Interviewer: The target is a bacterial NAD(P)H-dependent oxidoreductase: MKKILVFSTSNSKNSINQKFAKYVANLIPNIKTTLLDINDFEMPIYSIDRENTYGIHPLAHDFKKNVKGHDALIISLAEHNGAYTAAFKNIFDWISRINDGSIWYDKPILLLSTSPGPRGAKTVLNTAKVTFGLMSKGEVTPFSLPEFNKNFDTNTGITDTLLKNELDKCITNFTNSI

The starting minibinder is: MLTPEERQARAFRRLIRFLREHGITGYSPRQVRSIAWELMELAAERGRSLDDDDDERIYPDDDLREVLAR

Co-folded model of the target and the binder:
């Protein structure tokens, strides 16, 4: 049975990205899901001075071991000021210093984003698609859900038929890449 | 000169010893590792060498109590 690591890059307890990531993971049959909370990996801001003096923070090793222990990733990106959240960027910076394999171990990634507005966090999604594609051989399948409050119902999921059809195609592509 | 990994292990062992000696429980493994990191930063901030041969000079009980009280 395939194991999928699932997380939102938002550090908010009630994140729409967390809700969306969990929903998408539940659409995939015959998998074991690990829901990771990035708040469990809060570390001082990465600096080369910290690394040179103290080494790699042990929580960075813990995070990357979680990645290594799964067959694929589902990541839902929150966008803060057109970029990654500070919480996720810090984890990304720390784990990028670990030299035991590529940052995502070349695992397939279903790369999601959502926001309340019409852009659906597409700026950070496009940034991450490019960066992760350069740093990882695993296929990156992107999908953005715009206008979360309009297009997502807690009980029924995505309410727009065209968006649901596009997500289903992304899920098929992602599962074929595992 | 200790490697960074040896410094981490040393701080971790000193913290574990202090917690056991004082019967302190309730910290998760993640919390213990984070606290050990904070001890190293505090010691360095206070001008101590993390490579000193005396653990108690690096991480005196008062520093451990201070970090645990945060």
């Amino acid at each position: 049975m395939k194991k999928i690591l699932v997380f939102s890059t938002s550090n908010s307890k009630n994140s729409i990205n967390q809700k969306f990531a969990k929903y998408v993971a539940n659409l995939i049959p015959n998998i074991k899901t690990t829901l990771l909370d990035i708040n469990d990996f809060e570390m001082p801001i990465y600096s080369i001075d910290r690394e040179n003096t103290y080494g790699i923070h042990p929580l960075a090793h813990d995070f990357k071991k979680n990645v290594k222990g799964h067959d694929a990733l589902i990541i839902s990106l929150a966008e803060h000021n057109g970029a990654y959240t500070a919480a996720f960027k810090n984890i990304f910076d720390w784990i990028s210093r670990i030299n035991d394999g590529s940052i995502w171990y070349d695992k397939p990634i279903l790369l999601l984003s959502t926001s309340p507005g019409p852009r659906g966090a597409k700026t950070v999604l496009n940034t991450a698609k490019v960066t992760f594609g350069l740093m990882s051989k695993g296929e990156v399948t992107p999908f953005s859900l715009p206008e979360f409050n309009k297009n997502f119902d807690t009980n029924t999921g995505i309410t727009d038929t065209l968006l649901k059809n596009e997500l289903d195609k992304c899920i098929t592509n992602f599962t074929n890449s595992i | 000169m200790l490697t960074p990994e040896e410094r981490q292990a040393r701080a971790f062992r000193r913290l574990i010893r202090f917690l056991r000696e004082h019967g302190i429980t309730g910290y998760s493994p993640r919390q213990v590792r984070s606290i050990a990191w904070e001890l190293m930063e505090l010691a360095a901030e206070r001008g101590r060498s993390l490579d000193d041969d005396d653990d108690e000079r690096i991480y005196p009980d008062d520093d451990l109590r201070e970090v645990l009280a945060r």

Designer: Every structure and binding outcome here is a computer prediction, not a measurement.

Interviewer: What happens with R7M and E41L?

Designer: In the binder's first helix, Arg7 hydrogen-bonds to the backbone of target Thr53. In its second, Glu41 forms a salt bridge with target Arg50 and rests against target Tyr54. The mutant is predicted to bind far more weakly. No reliable pose emerges, so the loss of those polar links is only a possible explanation.

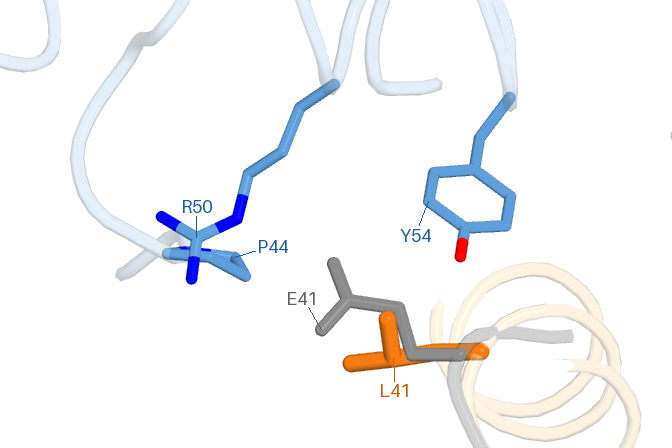
E41L near target Pro44, Arg50 and Tyr54, with the old side chain gray, the new one orange and target residues blue. Here and below, any dashes link polar atoms that lie close in one sampled model; the discussion ignores those that don't recur across predictions.

Interviewer: And A44V, in the binder's second helix?

Designer: Ala44 lies against target Tyr54. This design ranks higher and becomes the running best. Valine keeps the contact, probably covering more of the ring, and binder Arg30 gains a salt bridge to target Asp40.

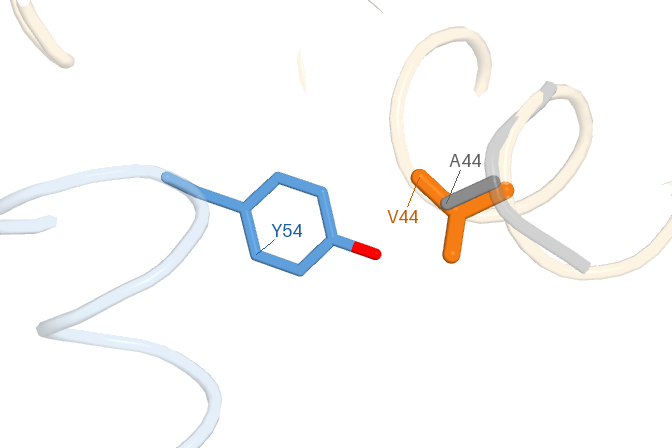
A44V beside target Tyr54.

Interviewer: What about R7F with R30G?

Designer: Binder Arg7 bonds to the target's Thr53 backbone, while Arg30, in the second helix, engages target Asp40 and Leu59. The modelled interaction gets weaker. Phe7 leans on target Tyr54 and Gly30 only grazes Leu59, so the new ring apparently cannot make up for the lost polar bonds.

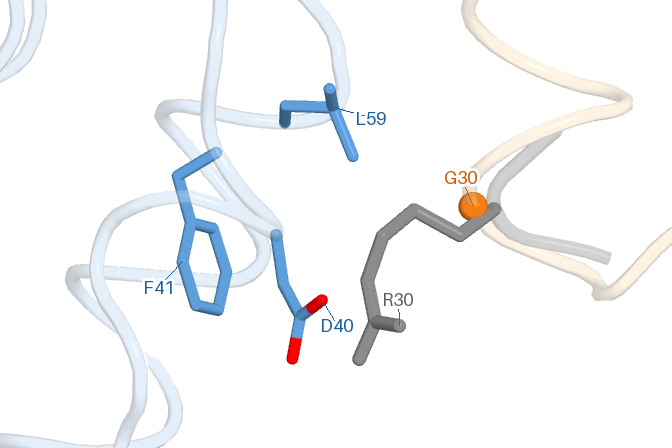
R30G near target Asp40, Phe41 and Leu59.

Interviewer: Suppose the only mutation is R7V.

Designer: That replaces the binder's hydrogen-bond donor to target Thr53, and it is predicted to weaken binding. Valine, short and nonpolar, finds no lasting contact, and binder Trp37 loses touch with target Gly55. Arginine's reach and hydrogen bond both seem useful.

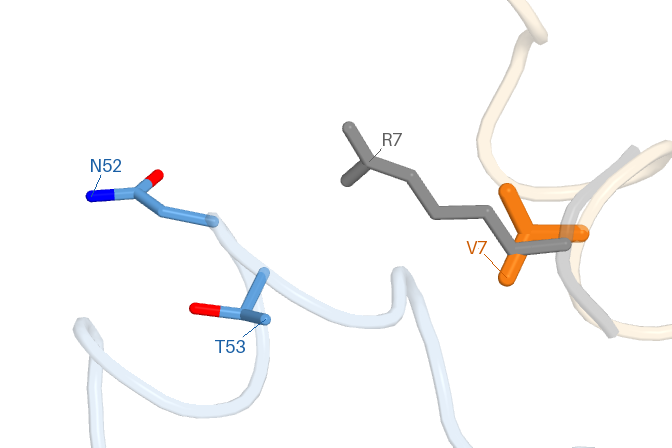
R7V near target Asn52 and Thr53.

Interviewer: How do W37L and E41M fare?

Designer: Binder Trp37, in the second helix, nestles among target Pro44, Trp94 and the stretch from Tyr54 to Pro58. Binder Glu41 pairs with target Arg50. The mutant ranks far lower. Leu37 reaches only target Tyr54, His57 and Pro58, while Met41 touches Pro44 and Tyr54 but forms no salt bridge. An underfilled pocket and the missing charge could both contribute.

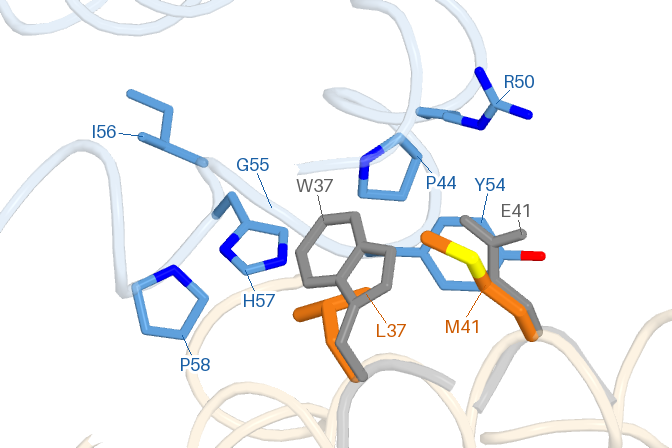
W37L and E41M near target Pro44, Arg50 and Tyr54 through Pro58.

Interviewer: What does R33L do?

Designer: Arg33, on the binder's second helix, touches target Pro58 and forms a salt bridge with target Asp62. The mutant is predicted to bind more tightly, making it the running best. Leucine lies against target Pro58 and Leu59. Binder Arg30 takes over the Asp62 bridge and meets target Phe41, though it loses its backbone bond to Asp40. The gain plausibly comes from adding nonpolar contact while Asp62 stays paired.

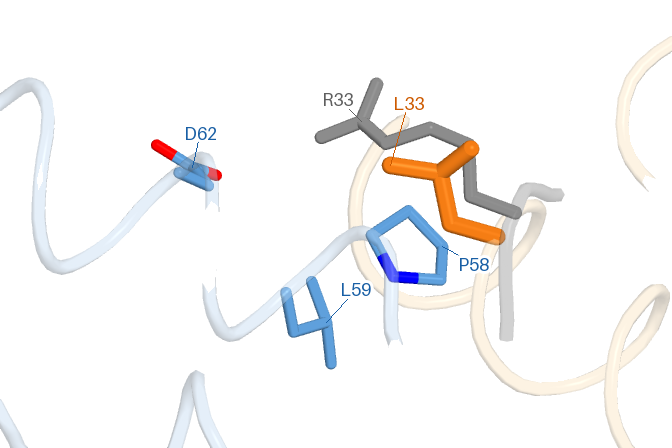
R33L near target Pro58, Leu59 and Asp62.

Interviewer: And L15V together with L33R?

Designer: Leu15, in the binder's first helix, has no stable target contact, and Leu33 covers target Pro58 and Leu59. The modelled interaction gets much weaker. Arg33 reclaims target Asp62, while binder Arg30 loses both that residue and Phe41. The drop looks larger than simply undoing R33L would suggest, so Leu15 may support the fold, although Val15 also stays off the target.

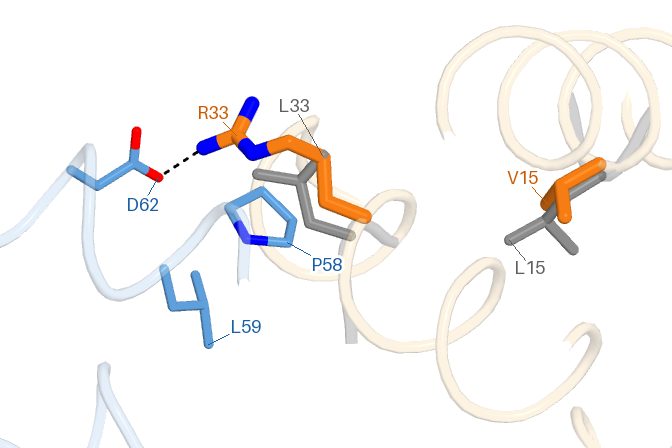
L33R and L15V, with target Pro58, Leu59 and Asp62.

Interviewer: Does L64I matter?

Designer: Leu64 sits in the binder's third helix, without a regular partner on the target. The design ranks about the same, so the running best stands. Isoleucine makes no lasting contact either, as might be expected of a conservative swap away from the interface.

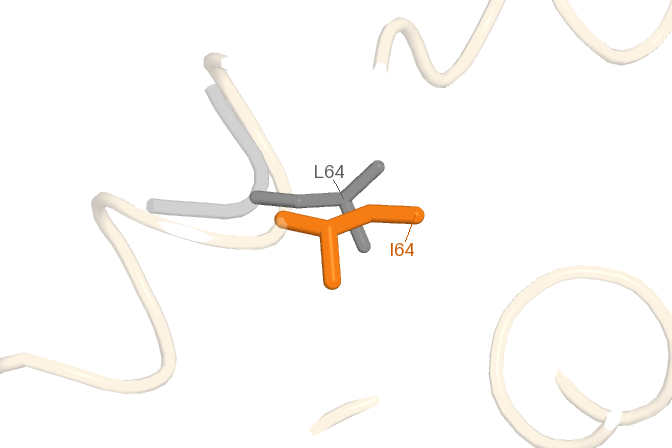
L64I, with no target residue close enough to draw.

Interviewer: What comes of R20A and S34V?

Designer: Arg20, in the binder's first helix, has no consistent target contact. Ser34, in the second, just brushes target Glu42, His57 and Leu59. Together the mutations are predicted to weaken binding. Ala20 stays off the target, and Val34 settles on Leu59 as binder Leu33 loses it. The neighbours may compete for Leu59, but an effect of R20A cannot be excluded.

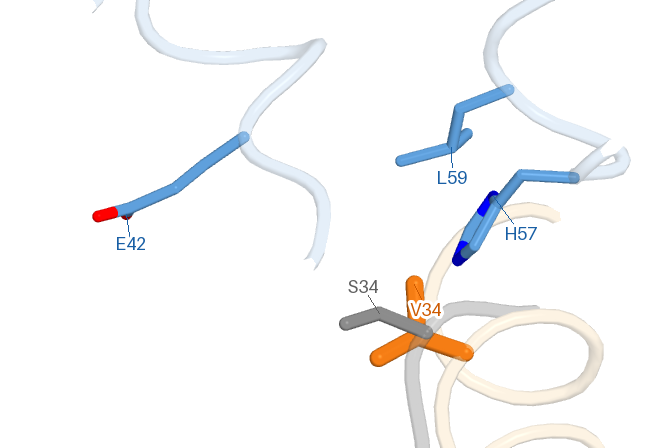
S34V near target Glu42, His57 and Leu59.

Interviewer: And I58V?

Designer: Ile58 lies in a binder loop with no persistent target contact. Predicted binding is essentially unchanged, and the mutation is not kept. Valine also stays clear of the target, so one methyl group seems to matter little here.

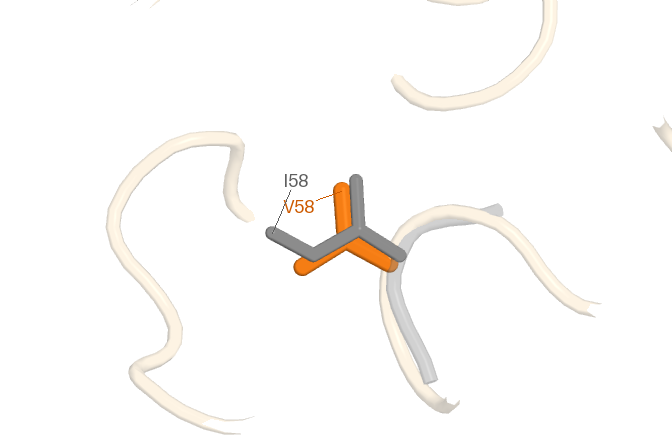
I58V, with no target residue near enough to show.

Interviewer: How about W37F with V44W?

Designer: Binder Trp37 fills the pocket running from target Tyr54 to Trp94, and Val44 rests on Tyr54. This design ranks lower. Phe37 keeps target Pro44, Tyr54, His57 and Pro58 but misses Ile56 and Trp94, while Trp44 touches Thr53 as well as Tyr54. The smaller ring probably fills the pocket less well, though extra bulk at 44 could also cost something.

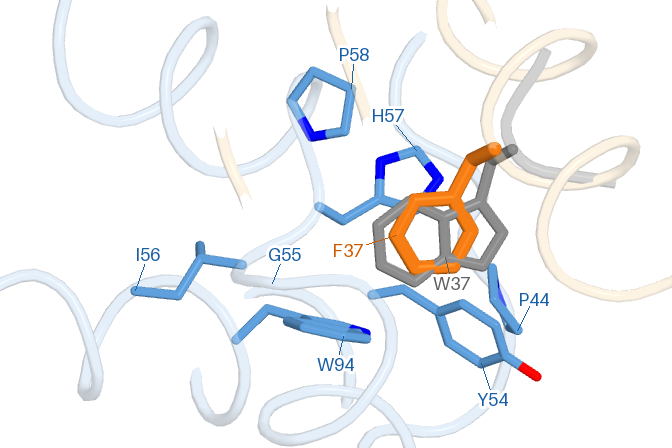
W37F among target Pro44, Tyr54 through Pro58, and Trp94.

Interviewer: What happens with R30I?

Designer: In the running best, binder Arg30 forms salt bridges with target Asp40 and Asp62 and lies against Phe41 and Leu59. The mutant is predicted to bind far more weakly. Isoleucine touches Asp40 and Leu59, and binder Leu33 slips off Leu59. Leaving both aspartates without a positive partner is the likely cost.

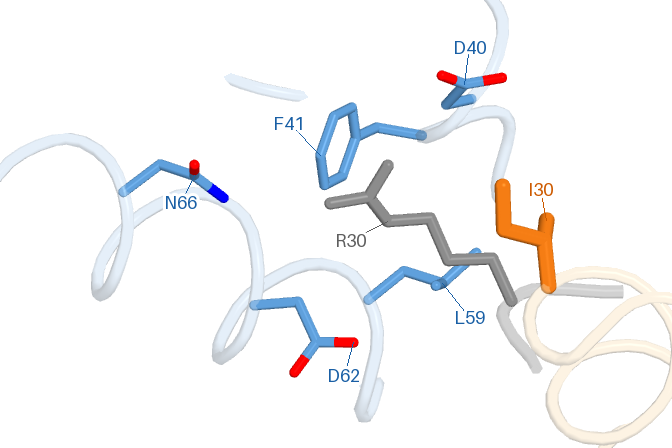
R30I near target Asp40, Phe41, Leu59 and Asp62.

Interviewer: And R7N plus Q8E, in the binder's first helix?

Designer: Both old residues hydrogen-bond to the target's backbone, Arg7 at Thr53 and Gln8 at Tyr54 and Ile56. The modelled interaction weakens sharply. Asn7 has no stable contact, Glu8 merely rests on target Pro58, and binder Leu50 leaves Tyr54. Asparagine is probably too short, and glutamate lacks glutamine's hydrogen-bond donor, but their effects cannot be separated.

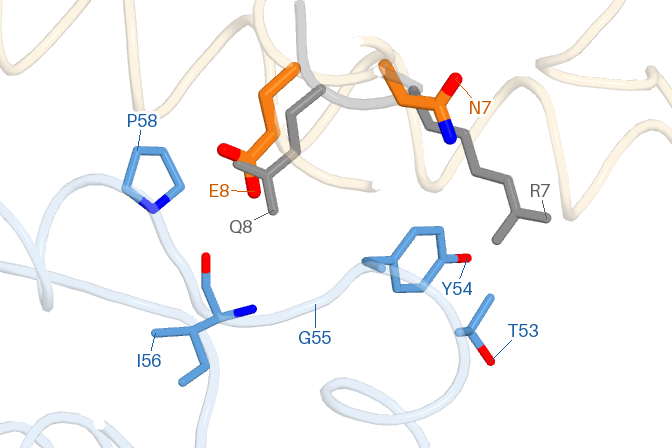
Q8E and R7N near target Thr53 through Ile56, and Pro58.

Interviewer: What does R30F give?

Designer: It replaces the binder arginine spanning target Asp40 and Asp62, and the design ranks lower. Phenylalanine contacts target Asp40, Phe41 and Leu59, while binder Arg7 loses its bond to Thr53. Keeping the nonpolar contacts may soften the loss compared with isoleucine, but a ring offers no charge.

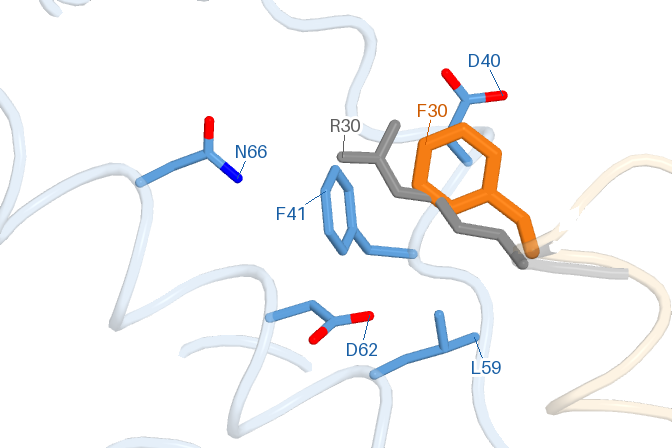
R30F near target Asp40, Phe41, Leu59 and Asp62.

Interviewer: And R30E?

Designer: Binder Arg30, partner to those same target aspartates, becomes an acid. That is predicted to weaken binding greatly. Glutamate touches only target Leu59, and Arg7's bond to Thr53 disappears again. Repulsion from the aspartates is a likely contributor.

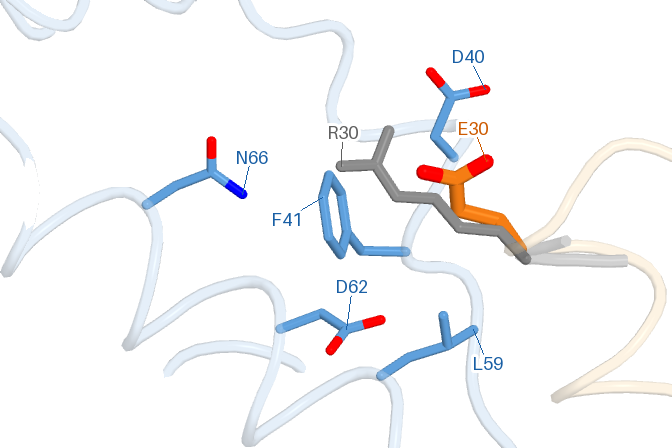
R30E near target Asp40, Leu59 and Asp62.

Interviewer: What about R30M with E41M?

Designer: These binder positions hold salt bridges, Arg30 to target Asp40 and Asp62, and Glu41 to target Arg50. The mutant ranks far lower. Met30 touches target Pro58, Leu59 and Asp62, Met41 touches Pro44 and Tyr54, and binder Trp37 loses Ile56. Flexible nonpolar chains apparently find surface to cover without replacing the charge pairing.

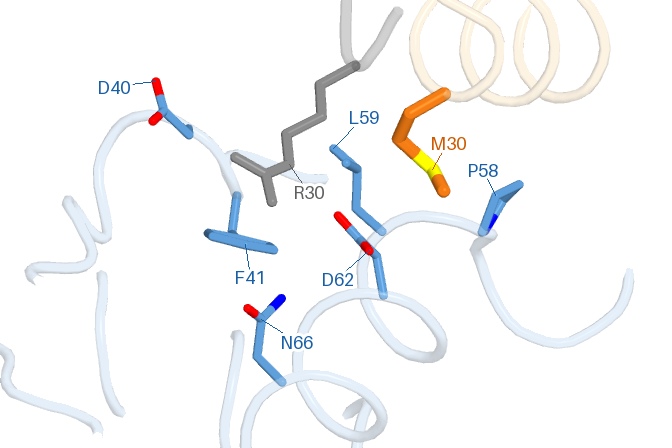
R30M near target Asp40, Pro58, Leu59 and Asp62.

Interviewer: How does L33R do alongside S34V?

Designer: Binder Leu33 covers target Pro58 and Leu59, while Ser34 skims Glu42, His57 and Leu59. The mutant is predicted to bind more tightly and becomes the running best. Val34 now covers Leu59, and Arg33 touches Pro58 and pairs with Asp62. Binder Arg30 keeps Asp62 but exchanges its Asp40 salt bridge and Phe41 contact for a bond to Asp40's backbone. Binder Pro4 also gains target Tyr54.

Each mutation appeared earlier in a lower-ranking pair, so context matters. This sequence differs from the A44V design only by S34V, which suggests that valine helps when Arg33 is its neighbour.

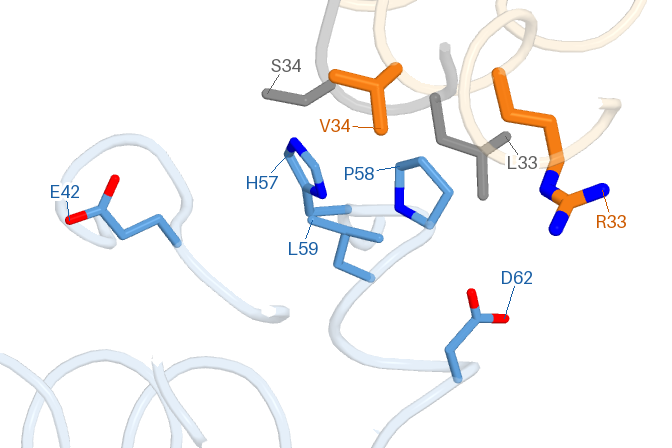
L33R and S34V near target Glu42, His57, Pro58, Leu59 and Asp62.

Interviewer: And Q8N with E41I?

Designer: Binder Gln8 bonds to the backbone of target Tyr54 and Ile56, and Glu41 pairs with target Arg50. The modelled interaction gets far weaker. Asn8 hardly reaches Tyr54, and Ile41 touches it but makes no salt bridge. Binder Pro4 shifts from target Tyr54 and Gly55 to Asn52, while Trp37 loses Gly55 and gains a backbone bond to Tyr54. Either lost polar link could underlie the decline.

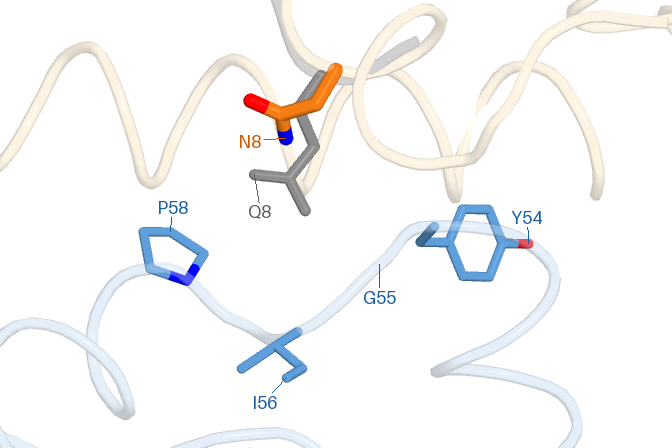
Q8N near target Tyr54, Gly55, Ile56 and Pro58.

Interviewer: Which design is best overall?

Designer: The one carrying A44V and S34V, with Arg33 restored, which ranks far higher than the start and has a confidently predicted interface: MLTPEERQARAFRRLIRFLREHGITGYSPRQVRVIAWELMELAVERGRSLDDDDDERIYPDDDLREVLAR

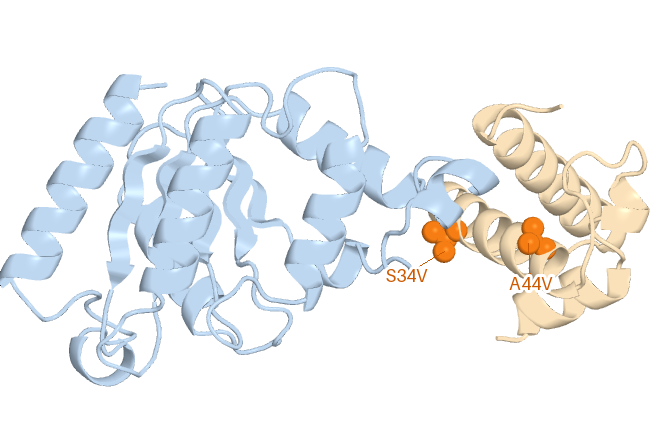
The final complex, with the target pale blue, the binder pale orange and side chains that differ from the start as orange spheres.

Interviewer: What does this target want from a binder?

Designer: The predictions favor nonpolar cover for target Tyr54, supplied by binder Pro4, Met40, Val44 and Leu50, with valine preferred to alanine at 44. They favor a large aromatic at 37, where tryptophan reaches from target Tyr54 through Pro58 to Trp94. Target Leu59 seems best served by one nonpolar side chain at 33 or 34, ideally Val34 beside Arg33.

Around that core, they favor long hydrogen-bond donors, binder Arg7 and Gln8, for the backbone of target Thr53, Tyr54 and Ile56. They also favor matched charges: binder Arg30 and Arg33 facing the target's Asp40 and Asp62 patch, and Glu41 facing Arg50. The case for Gln8, Trp37 and Glu41 rests on paired mutations, so it is less certain.

The models argue against nonpolar or acidic residues at 30, shorter donors at 7 and 8, a smaller side chain at 37, and trading Glu41's charge for nonpolar contact. Conservative swaps at binder positions 58 and 64 look neutral, but other residues away from the target, such as Leu15, may still matter.